# Substitutions in a nanobody directed at a Sel1 repeat protein

The nanobody covered a largely helical surface on a Sel1 repeat protein from Hyphomicrobiales, where aliphatic and aromatic side chains lay among polar and charged ones. All structures and binding changes described here were predicted by computation, not observed in experiments.

Target sequence: MARFELLDPEMATAGSTSGSASGDILFEMGLRCASGRNGKIDLVSAHMYFNLADRNGAEDAAYHRQEVASQMTKSDVAKALRAARDWLTLH

Starting nanobody sequence: EVQLVESGGGLVQPGRSLTLSCAASGFTVSINLMGWYRQAPGKQRELVAAIFIGDTLYADSVKGRFTISRDNAKNSIYLQMNSLRPEDTALYYCAAFDLTRKPPYWGQGTQVTVSS

This is the structural model for those sequences.
């Protein structure tokens, strides 16, 4: 019952094929970080959010993760990958 | 067992404020993605606001009027709704996202009705 409401077909066709609403939310948080909402672009957080979103079925997240990675140093990419791994091991 | 209990809904006049609460048990609010959804009659359930650790996300229709917040000590999230409009009338649900299962946990919902 509840899973169908989360995976409402209209939500699923809104540019995402994810089987998880969490993927869509994480993707939007990534976009917000990449655009500099609240005054500062944060590519490390954007990369982390796109990573988590991709793992949760947000189809466009992998493309966006690579786009932000191309604008980051190797050190920043490593930091973002560590942040995603840390969150996954907490949960 | 995960339980989400919403409260704070009611009938209010346009332009007024209301605060919704969602108390969670069996699920840790502080480290997980949490959200508020709403469903108006004849419409699909839509995301209103979400909170994850230190980040928030709002639907465009509520941005600037609604604020999601978290009280980790009470294992609860809140939705402060200001400048309410008739189009905010809906059943509001708390959602908790567990990455080990696809659908989130849902509360039973609390009704918000905005009318003169």
């Amino acid at each position: 019952m509840a899973r169908f409401e989360l995976l409402d077909p209209e939500m699923a066709t809104a540019g995402s094929t994810s089987g998880s609403a969490s993927g869509d939310i994480l993707f939007e948080m990534g976009l917000r970080c990449a655009s500099g909402r609240n005054g500062k672009i944060d590519l490390v957080s954007a990369h982390m959010y796109f990573n988590l979103a991709d793992r949760n079925g947000a189809e466009d997240a992998a493309y966006h993760r690579q786009e932000v990675a191309s604008q980051m140093t190797k050190s920043d990419v490593a930091k973002a990958l560590r942040a995603a791994r840390d969150w996954l091991t907490l949960h | 067992e995960v339980q989400l209990v919403e409260s704070g809904g009611g009938l209010v006049q346009p332009g007024r404020s209301l605060t919704l609460s969602c108390a969670a048990s069996g699920f840790t609010v502080s480290i997980n993605l949490m959200g508020w959804y709403r469903q108006a009659p004849g419409k699909q359930r839509e995301l209103v606001a979400a909170i994850f650790i230190g980040d928030t996300l709002y639907a465009d229709s509520v941005k600037g009027r609604f604020t999601i917040s978290r009280d980790n000590a009470k294992n609860s999230i809140y939705l402060q709704m200001n400048s309410l409009r008739p189009e905010d009338t809906a059943l509001y649900y708390c959602a908790a996202f567990d990455l080990t299962r696809k659908p989130p946990y849902w509360g039973q919902g609390t009704q918000v009705t905005v009318s003169s």

Numbering runs sequentially along each chain and follows no antibody scheme. Target residues are identified as such, and all others belong to the binder, whose three binding loops are CDR1, CDR2 and CDR3. Each variant was compared with its parent, the best design at that point.

## 1. Leu33Ile/Phe97Asp

The binder bearing Leu33Ile/Phe97Asp was predicted to engage the target far less tightly than the starting design. Leu33 in CDR1 and Phe97 in CDR3 had both rested on target Ser22 and Ile25, with Phe97 also reaching target Ala21. The variant could not be placed reliably. Burying a carboxylate on this mostly nonpolar patch was probably costly, although altered branching at position 33 may have contributed.

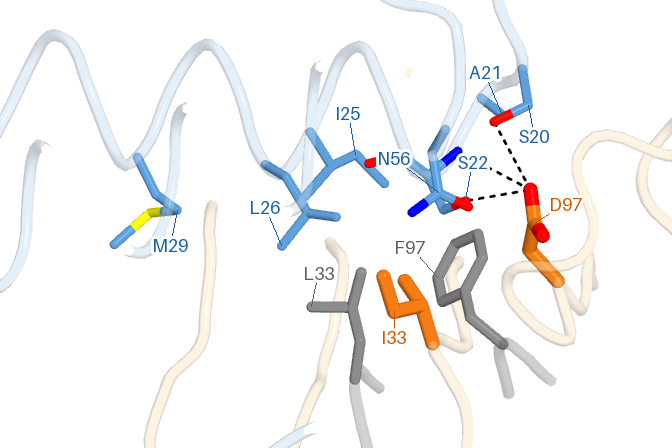
Leu33Ile/Phe97Asp near target Ala21, Ser22 and Ile25, with old side chains in gray, new ones in orange and target residues in blue. Dashes in these pictures mark polar contacts in a single prediction; some don't hold up in repeat predictions, and the text doesn't count them.

## 2. Ile31Leu/Thr100Ser

When Ile31Leu/Thr100Ser was modeled, it appeared to enhance binding. In CDR1, Leu31 kept the backbone hydrogen bond to target His91 but packed against target Trp87 instead of that histidine. In CDR3, Ser100 formed a backbone hydrogen bond to target Asn56, where threonine had made no lasting contact. The binder shifted, and Ile53 replaced Leu99 against target Trp87. Either substitution could have supplied the gain, and both were carried forward.

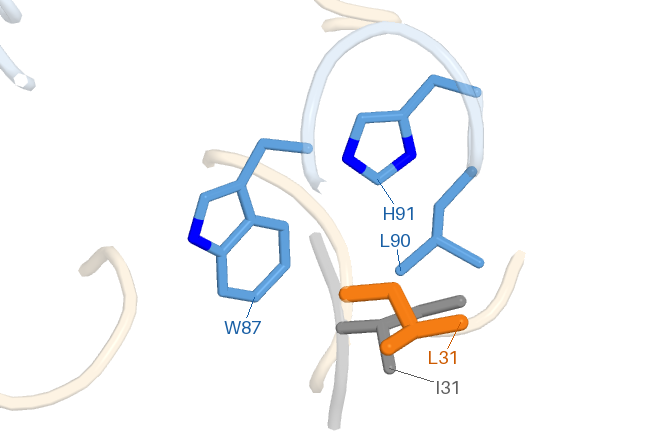
Ile31Leu beside target Trp87, Leu90 and His91.

## 3. Ser30Thr/Phe52Leu

Ser30Thr/Phe52Leu made predicted binding much worse. Phe52 in CDR2 had lain among target Leu26, Met29, Tyr49 and Trp87, with a backbone hydrogen bond to the tyrosine. Leucine, in a shifted pose, reached only target Met29 and Trp87, suggesting that it underfilled this hydrophobic pocket. Position 30 in CDR1 lost only a glancing contact with target Trp87.

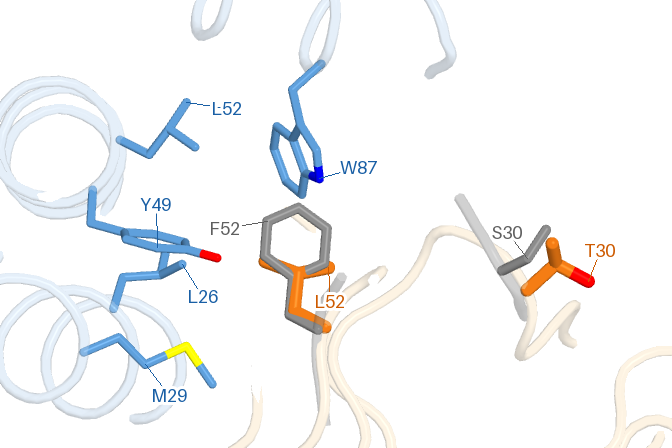
Ser30Thr/Phe52Leu with target Leu26, Met29, Tyr49 and Trp87.

## 4. Tyr58Lys/Ala59Leu

For Tyr58Lys/Ala59Leu versus the parent, computed binding was weaker. Both CDR2 positions were peripheral: Tyr58 had grazed target Leu7, Lys58 grazed target Arg32, and neither residue at 59 made a stable contact. As the binder moved, Asp55 lost its salt bridge to target Arg37 and Leu57 left target Ile25. These indirect losses, perhaps prompted by placing lysine near arginine, may explain the decline.

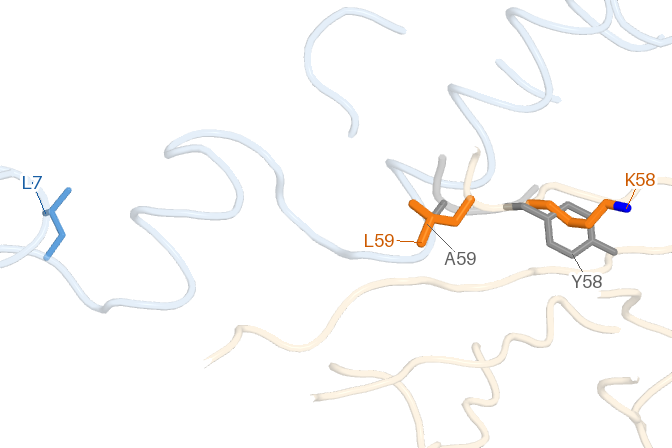
Tyr58Lys/Ala59Leu shown with target Leu7.

## 5. Leu33Tyr/Phe52Tyr

Were Leu33Tyr/Phe52Tyr adopted, the model indicated, the target would be held far more weakly. Leu33 had fitted against target Ser22 and Ile25, and Phe52 into the pocket lined by target Tyr49 and Trp87. No dependable arrangement emerged with the tyrosines. Each added bulk and a hydroxyl at a packed site, so either could have disrupted the fit.

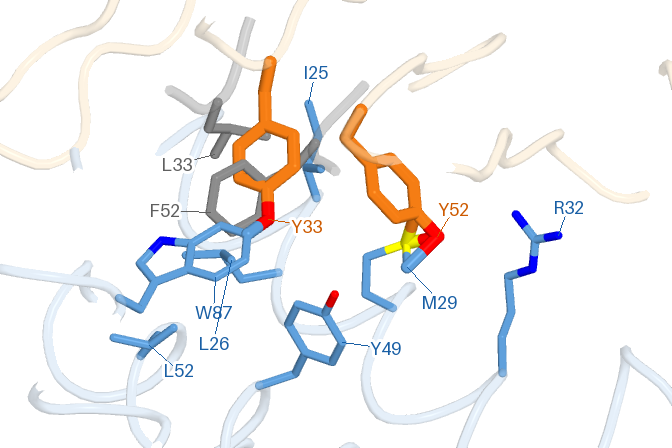
Leu33Tyr/Phe52Tyr among target Ile25, Leu26, Met29, Tyr49 and Trp87.

## 6. Thr56Val/Leu99Val

Thr56Val/Leu99Val, compared with the parent, was predicted to reduce affinity. Leu99 in CDR3 had spanned target Leu26 and His91. The shorter valine kept the histidine contact and gained a backbone hydrogen bond to target Asn56, but fell short of target Leu26. Position 56 in CDR2 stayed marginal, while its neighbors Asp55 and Leu57 lost contact with target Met29 and Ile25, respectively. Lost packing plausibly outweighed the new bond.

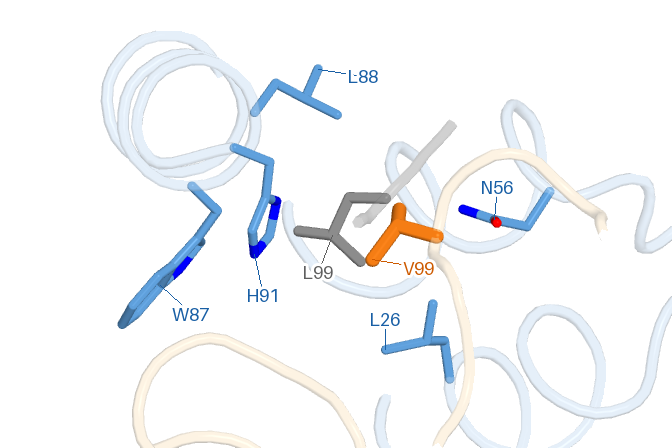
Leu99Val near target Leu26, Asn56 and His91.

## 7. Ser100Gln

The binder bearing Ser100Gln engaged the target more tightly than the parent in the model. Serine had bonded through its backbone to target Asn56. Glutamine instead lay against target Leu88 and hydrogen-bonded to that residue's backbone, which its length and terminal amide probably made possible. Although the binder shifted and Phe97 left target Ala21, the balance was favorable and Gln100 was retained.

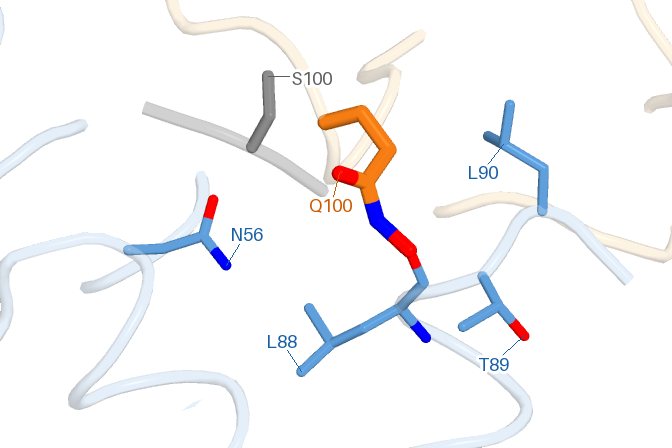
Ser100Gln with target Asn56 and Leu88.

## 8. Asp55Leu/Pro104Leu

Modeling of Asp55Leu/Pro104Leu indicated severely impaired binding. Asp55 in CDR2 had formed a salt bridge with target Arg37 and a hydrogen bond to target Tyr49. Leucine still touched target Met29 and Tyr49 but could supply neither polar interaction, the likeliest reason for the loss. Position 104 in CDR3 made no persistent contact in either form, though removing proline may have altered the loop.

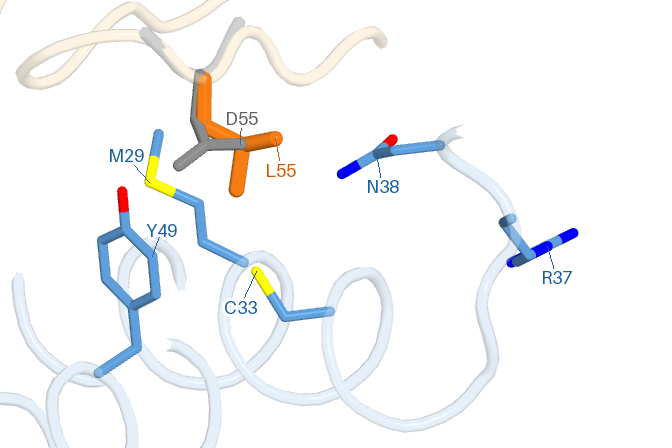
Asp55Leu beside target Met29, Arg37 and Tyr49.

## 9. Ser30Leu/Leu57Val

Ser30Leu/Leu57Val made the nanobody a poorer predicted binder. Leu57 in CDR2 had contacted target Ile25 and Glu28, whereas valine met target Glu28 and Met29. Leu30 gave up serine's faint contact with target Trp87. Phe52 also lost its packing with target Leu26 and its backbone bond to target Tyr49, so the cost may have come partly from loosening that pocket.

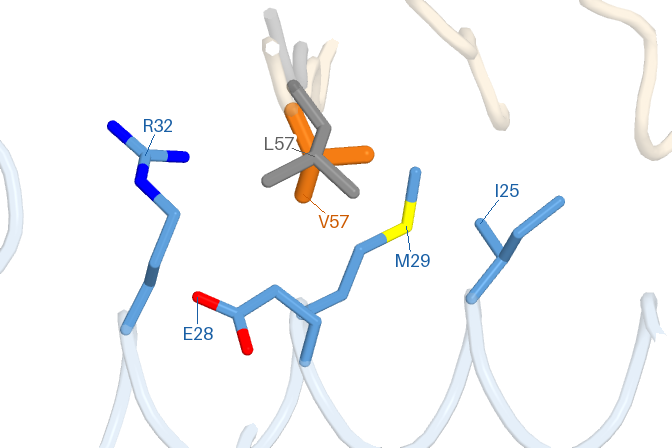
Leu57Val near target Ile25, Glu28, Met29 and Arg32.

## 10. Phe52Trp/Pro104Arg

With Phe52Trp/Pro104Arg, predicted binding was far weaker than the parent's. Phe52 had been surrounded by target Leu26, Met29, Tyr49, Leu52 and Trp87, while Pro104 had no regular partner. The variant yielded no trustworthy complex. Crowding by the larger indole was a plausible cause, but this pair alone could not exclude an effect of the arginine.

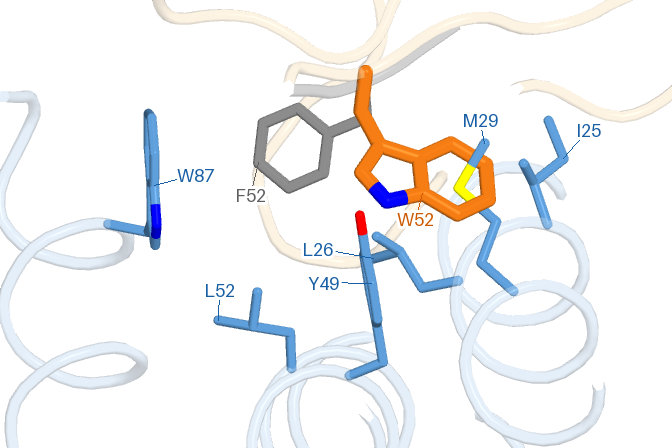
Phe52Trp laid onto the parent's pose, with target Leu26, Met29, Tyr49, Leu52 and Trp87.

## 11. Gln100Val

Adopting Gln100Val was expected to weaken the hold on the target. Valine lost both the packing and the hydrogen bond to target Leu88 and merely brushed target Asn56. The repositioned binder gained contacts elsewhere, including a hydrogen bond from Asn32 to target His91, but these did not compensate. This single substitution supported the value of a long, polar side chain at position 100.

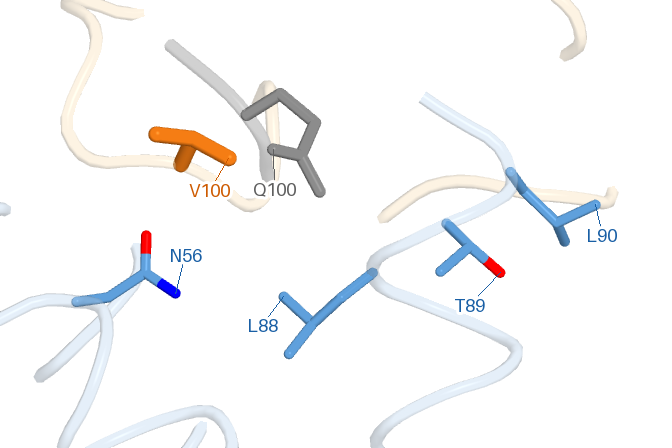
Gln100Val with target Asn56 and Leu88.

## 12. Asp55Met/Gln100Ile

Relative to the parent, Asp55Met/Gln100Ile was predicted to reduce affinity sharply. Methionine spread across target Met29, Arg32, Cys33 and Tyr49, but lacked aspartate's salt bridge to target Arg37 and hydrogen bond to target Tyr49. Ile100 leaned on target His91 and abandoned target Leu88. At these two sites together, nonpolar contact appeared to be a poor replacement for specific polar bonds.

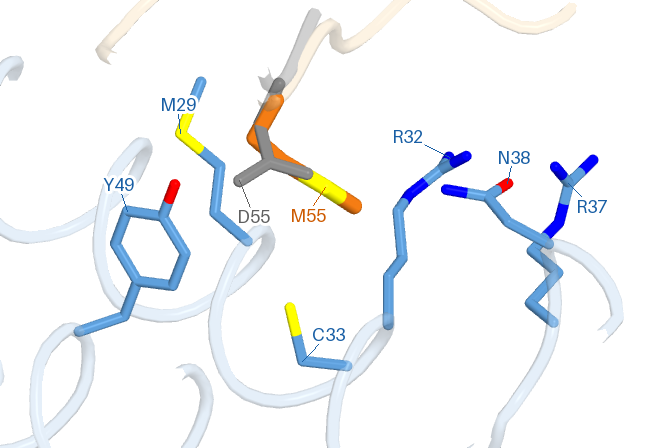
Asp55Met among target Met29, Arg32, Cys33, Arg37 and Tyr49.

## 13. Phe52Trp

The binder bearing Phe52Trp alone was predicted to engage the target much less tightly than the parent. Once again no reliable placement was found, showing that tryptophan was damaging even without Pro104Arg. The pocket formed by target Leu26, Met29, Tyr49, Leu52 and Trp87 apparently accommodated a phenyl ring but not the larger fused rings of an indole.

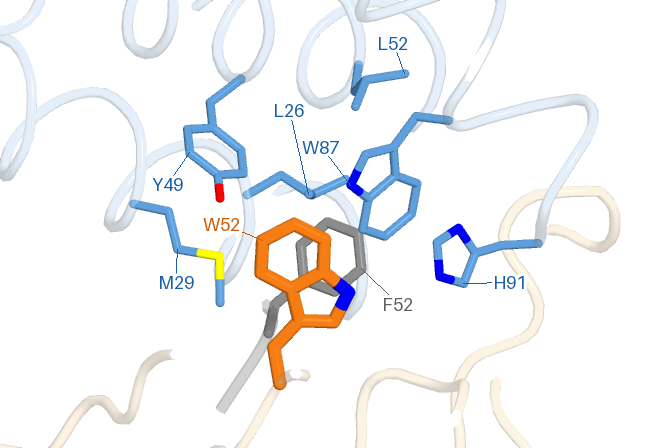
Phe52Trp with target Leu26, Met29, Tyr49, Leu52 and Trp87.

## 14. Ile53Asp/Gly54Glu

As modeled, Ile53Asp/Gly54Glu enhanced binding. Ile53 in CDR2 had touched target Met48 and Trp87, and aspartate kept only the latter. Glu54, like glycine, had no consistent partner, so the local contacts did not explain the gain. It may have arisen from a shift that brought Leu31 onto target Leu90 and Leu99 onto target Trp87, with a backbone hydrogen bond from Leu99 to target Asn56. Both substitutions entered the parent.

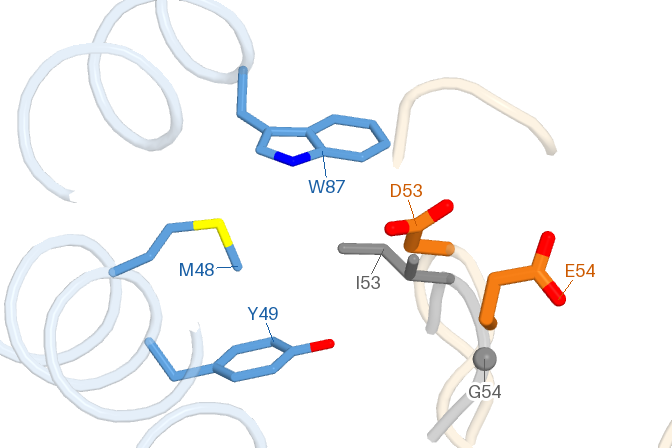
Ile53Asp/Gly54Glu near target Met48, Tyr49 and Trp87.

## 15. Asp53Glu/Asp55Glu

Asp53Glu/Asp55Glu made computed binding far worse, despite preserving charge. Glu53 stayed against target Trp87 and added a hydrogen bond to it. Glu55, however, lost the salt bridge to target Arg37 and the hydrogen bond to target Tyr49, and Leu31 left target Leu90. The extra methylene at position 55 probably misplaced the carboxylate, although that substitution was not tested alone.

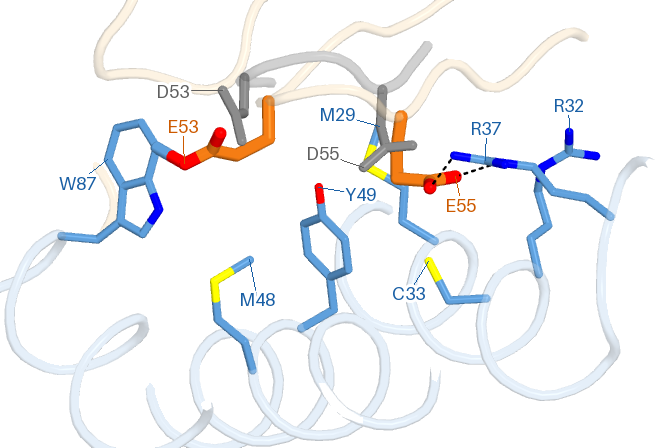
Asp53Glu/Asp55Glu with target Arg37, Tyr49 and Trp87.

## 16. Thr56Leu/Leu57Ile

Set against the parent, Thr56Leu/Leu57Ile gave weaker predicted binding. Leu56 lost threonine's light contacts with target Met29 and Arg32, while Ile57 picked up both residues and kept target Glu28. The adjacent Asp55 no longer packed against target Arg37. Disturbance of this part of CDR2 may have cost more than the broader contact at position 57 returned.

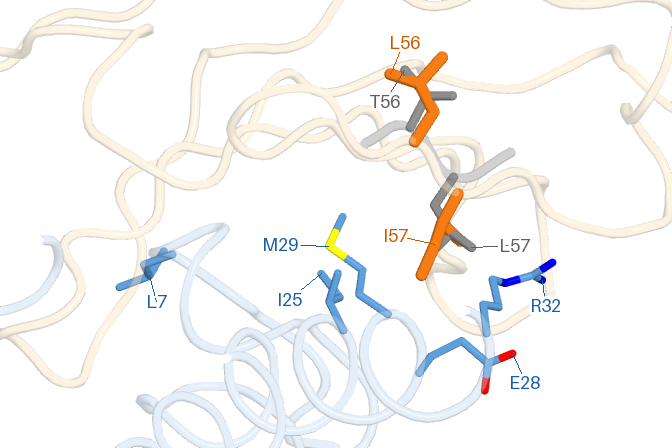
Thr56Leu/Leu57Ile beside target Glu28, Met29 and Arg32.

## 17. Ala50Val/Leu99His

With Ala50Val/Leu99His in place, the target was expected to be held far more weakly. Ala50 in CDR2 had sat against target Ile25, and Leu99 had combined packing on target Trp87 with a backbone bond to target Asn56. The variant's binding geometry remained uncertain. Valine may have crowded a site sized for a methyl group, or the more polar histidine may have replaced leucine poorly.

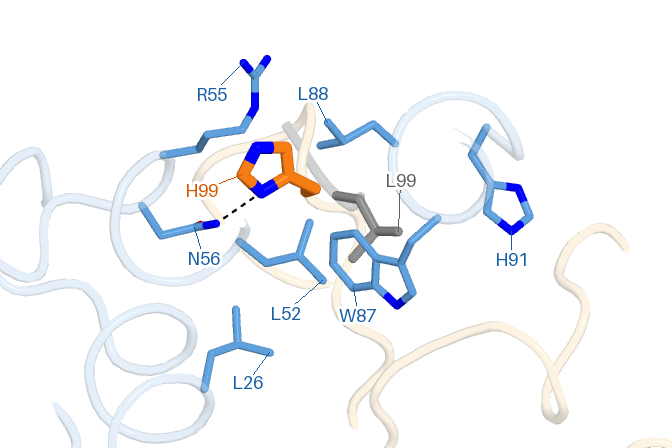
Leu99His near target Leu26, Asn56, Trp87 and His91.

## 18. Leu31Gly/Asp53Tyr

Leu31Gly/Asp53Tyr was predicted to lower affinity greatly compared with the parent. Glycine gave up the packing against target Leu90, though its backbone bonded to target His91. Tyr53 lay against target Trp87, as aspartate had, and the binder shifted. Lost hydrophobic contact, a more flexible CDR1 or added bulk at position 53 could each have contributed.

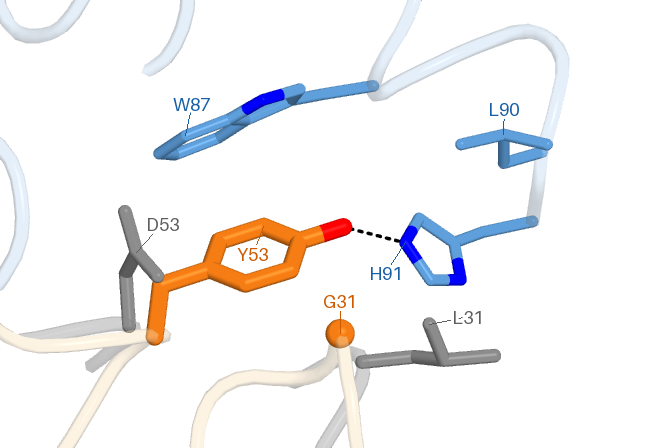
Leu31Gly/Asp53Tyr with target Trp87, Leu90 and His91.

## 19. Phe52Ile

The binder bearing Phe52Ile engaged the target far less tightly than the parent in the prediction. Isoleucine retained target Met29, Tyr49 and Trp87 but did not reach target Leu26 or Leu52. Leu31 and Asp53 also lost their packing on target Leu90 and Trp87, respectively. Hydrophobicity alone seemed insufficient here without the reach and flat shape of the phenyl ring.

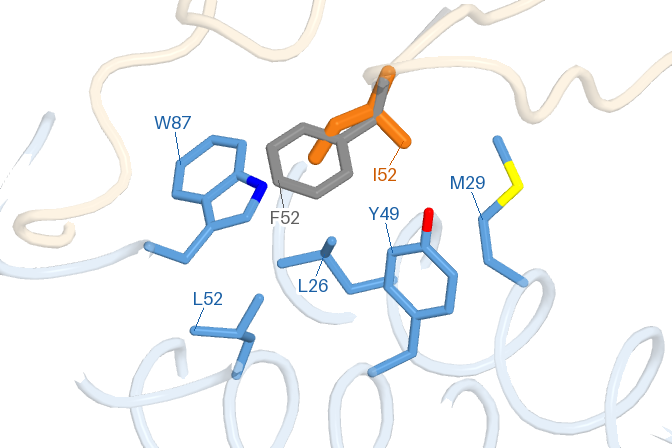
Phe52Ile among target Leu26, Met29, Tyr49, Leu52 and Trp87.

## Final design and target preferences

The best design was variant 14, which carried Ile31Leu/Ile53Asp/Gly54Glu/Thr100Gln relative to the start. It was predicted to bind far better than the starting nanobody, and its interface was modeled with confidence.

Final sequence: EVQLVESGGGLVQPGRSLTLSCAASGFTVSLNLMGWYRQAPGKQRELVAAIFDEDTLYADSVKGRFTISRDNAKNSIYLQMNSLRPEDTALYYCAAFDLQRKPPYWGQGTQVTVSS

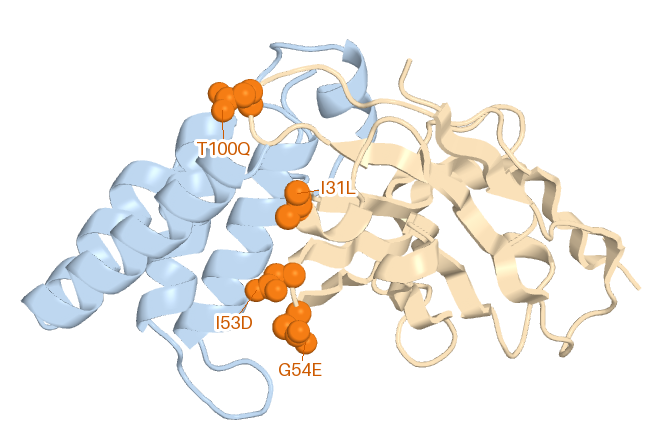
The whole final complex, with the target in pale blue, the binder in pale orange and side chains that differ from the start as orange spheres.

The predictions favored an interface built around two CDR2 residues. Phenylalanine at 52 filled the pocket of target Leu26, Met29, Tyr49, Leu52 and Trp87, where tryptophan and isoleucine each caused a large loss on their own. Aspartate at 55 paired with target Arg37 and Tyr49. Every variant replacing it fared much worse, even with glutamate, although each also carried a second substitution.

Around these, the predictions favored nonpolar side chains: Leu33, Ala50, Phe97 and framework Leu47 around target Ile25, Leu31 against target Leu90, Leu57 against target Glu28, and Leu99 against target Trp87. Glutamine was preferred to serine or valine at 100, although its contact with target Leu88 was not a steady feature of the final complex. The acidic pair at 53 and 54 was favored jointly, for reasons that remained unclear.

The predictions argued against resizing the ring at 52, removing or displacing the carboxylate at 55, and exchanging polar bonds for extra hydrophobic contact. On the less direct evidence of paired substitutions, they also disfavored adding bulk or charge around target Ile25 and shortening the leucines at 31, 57 and 99.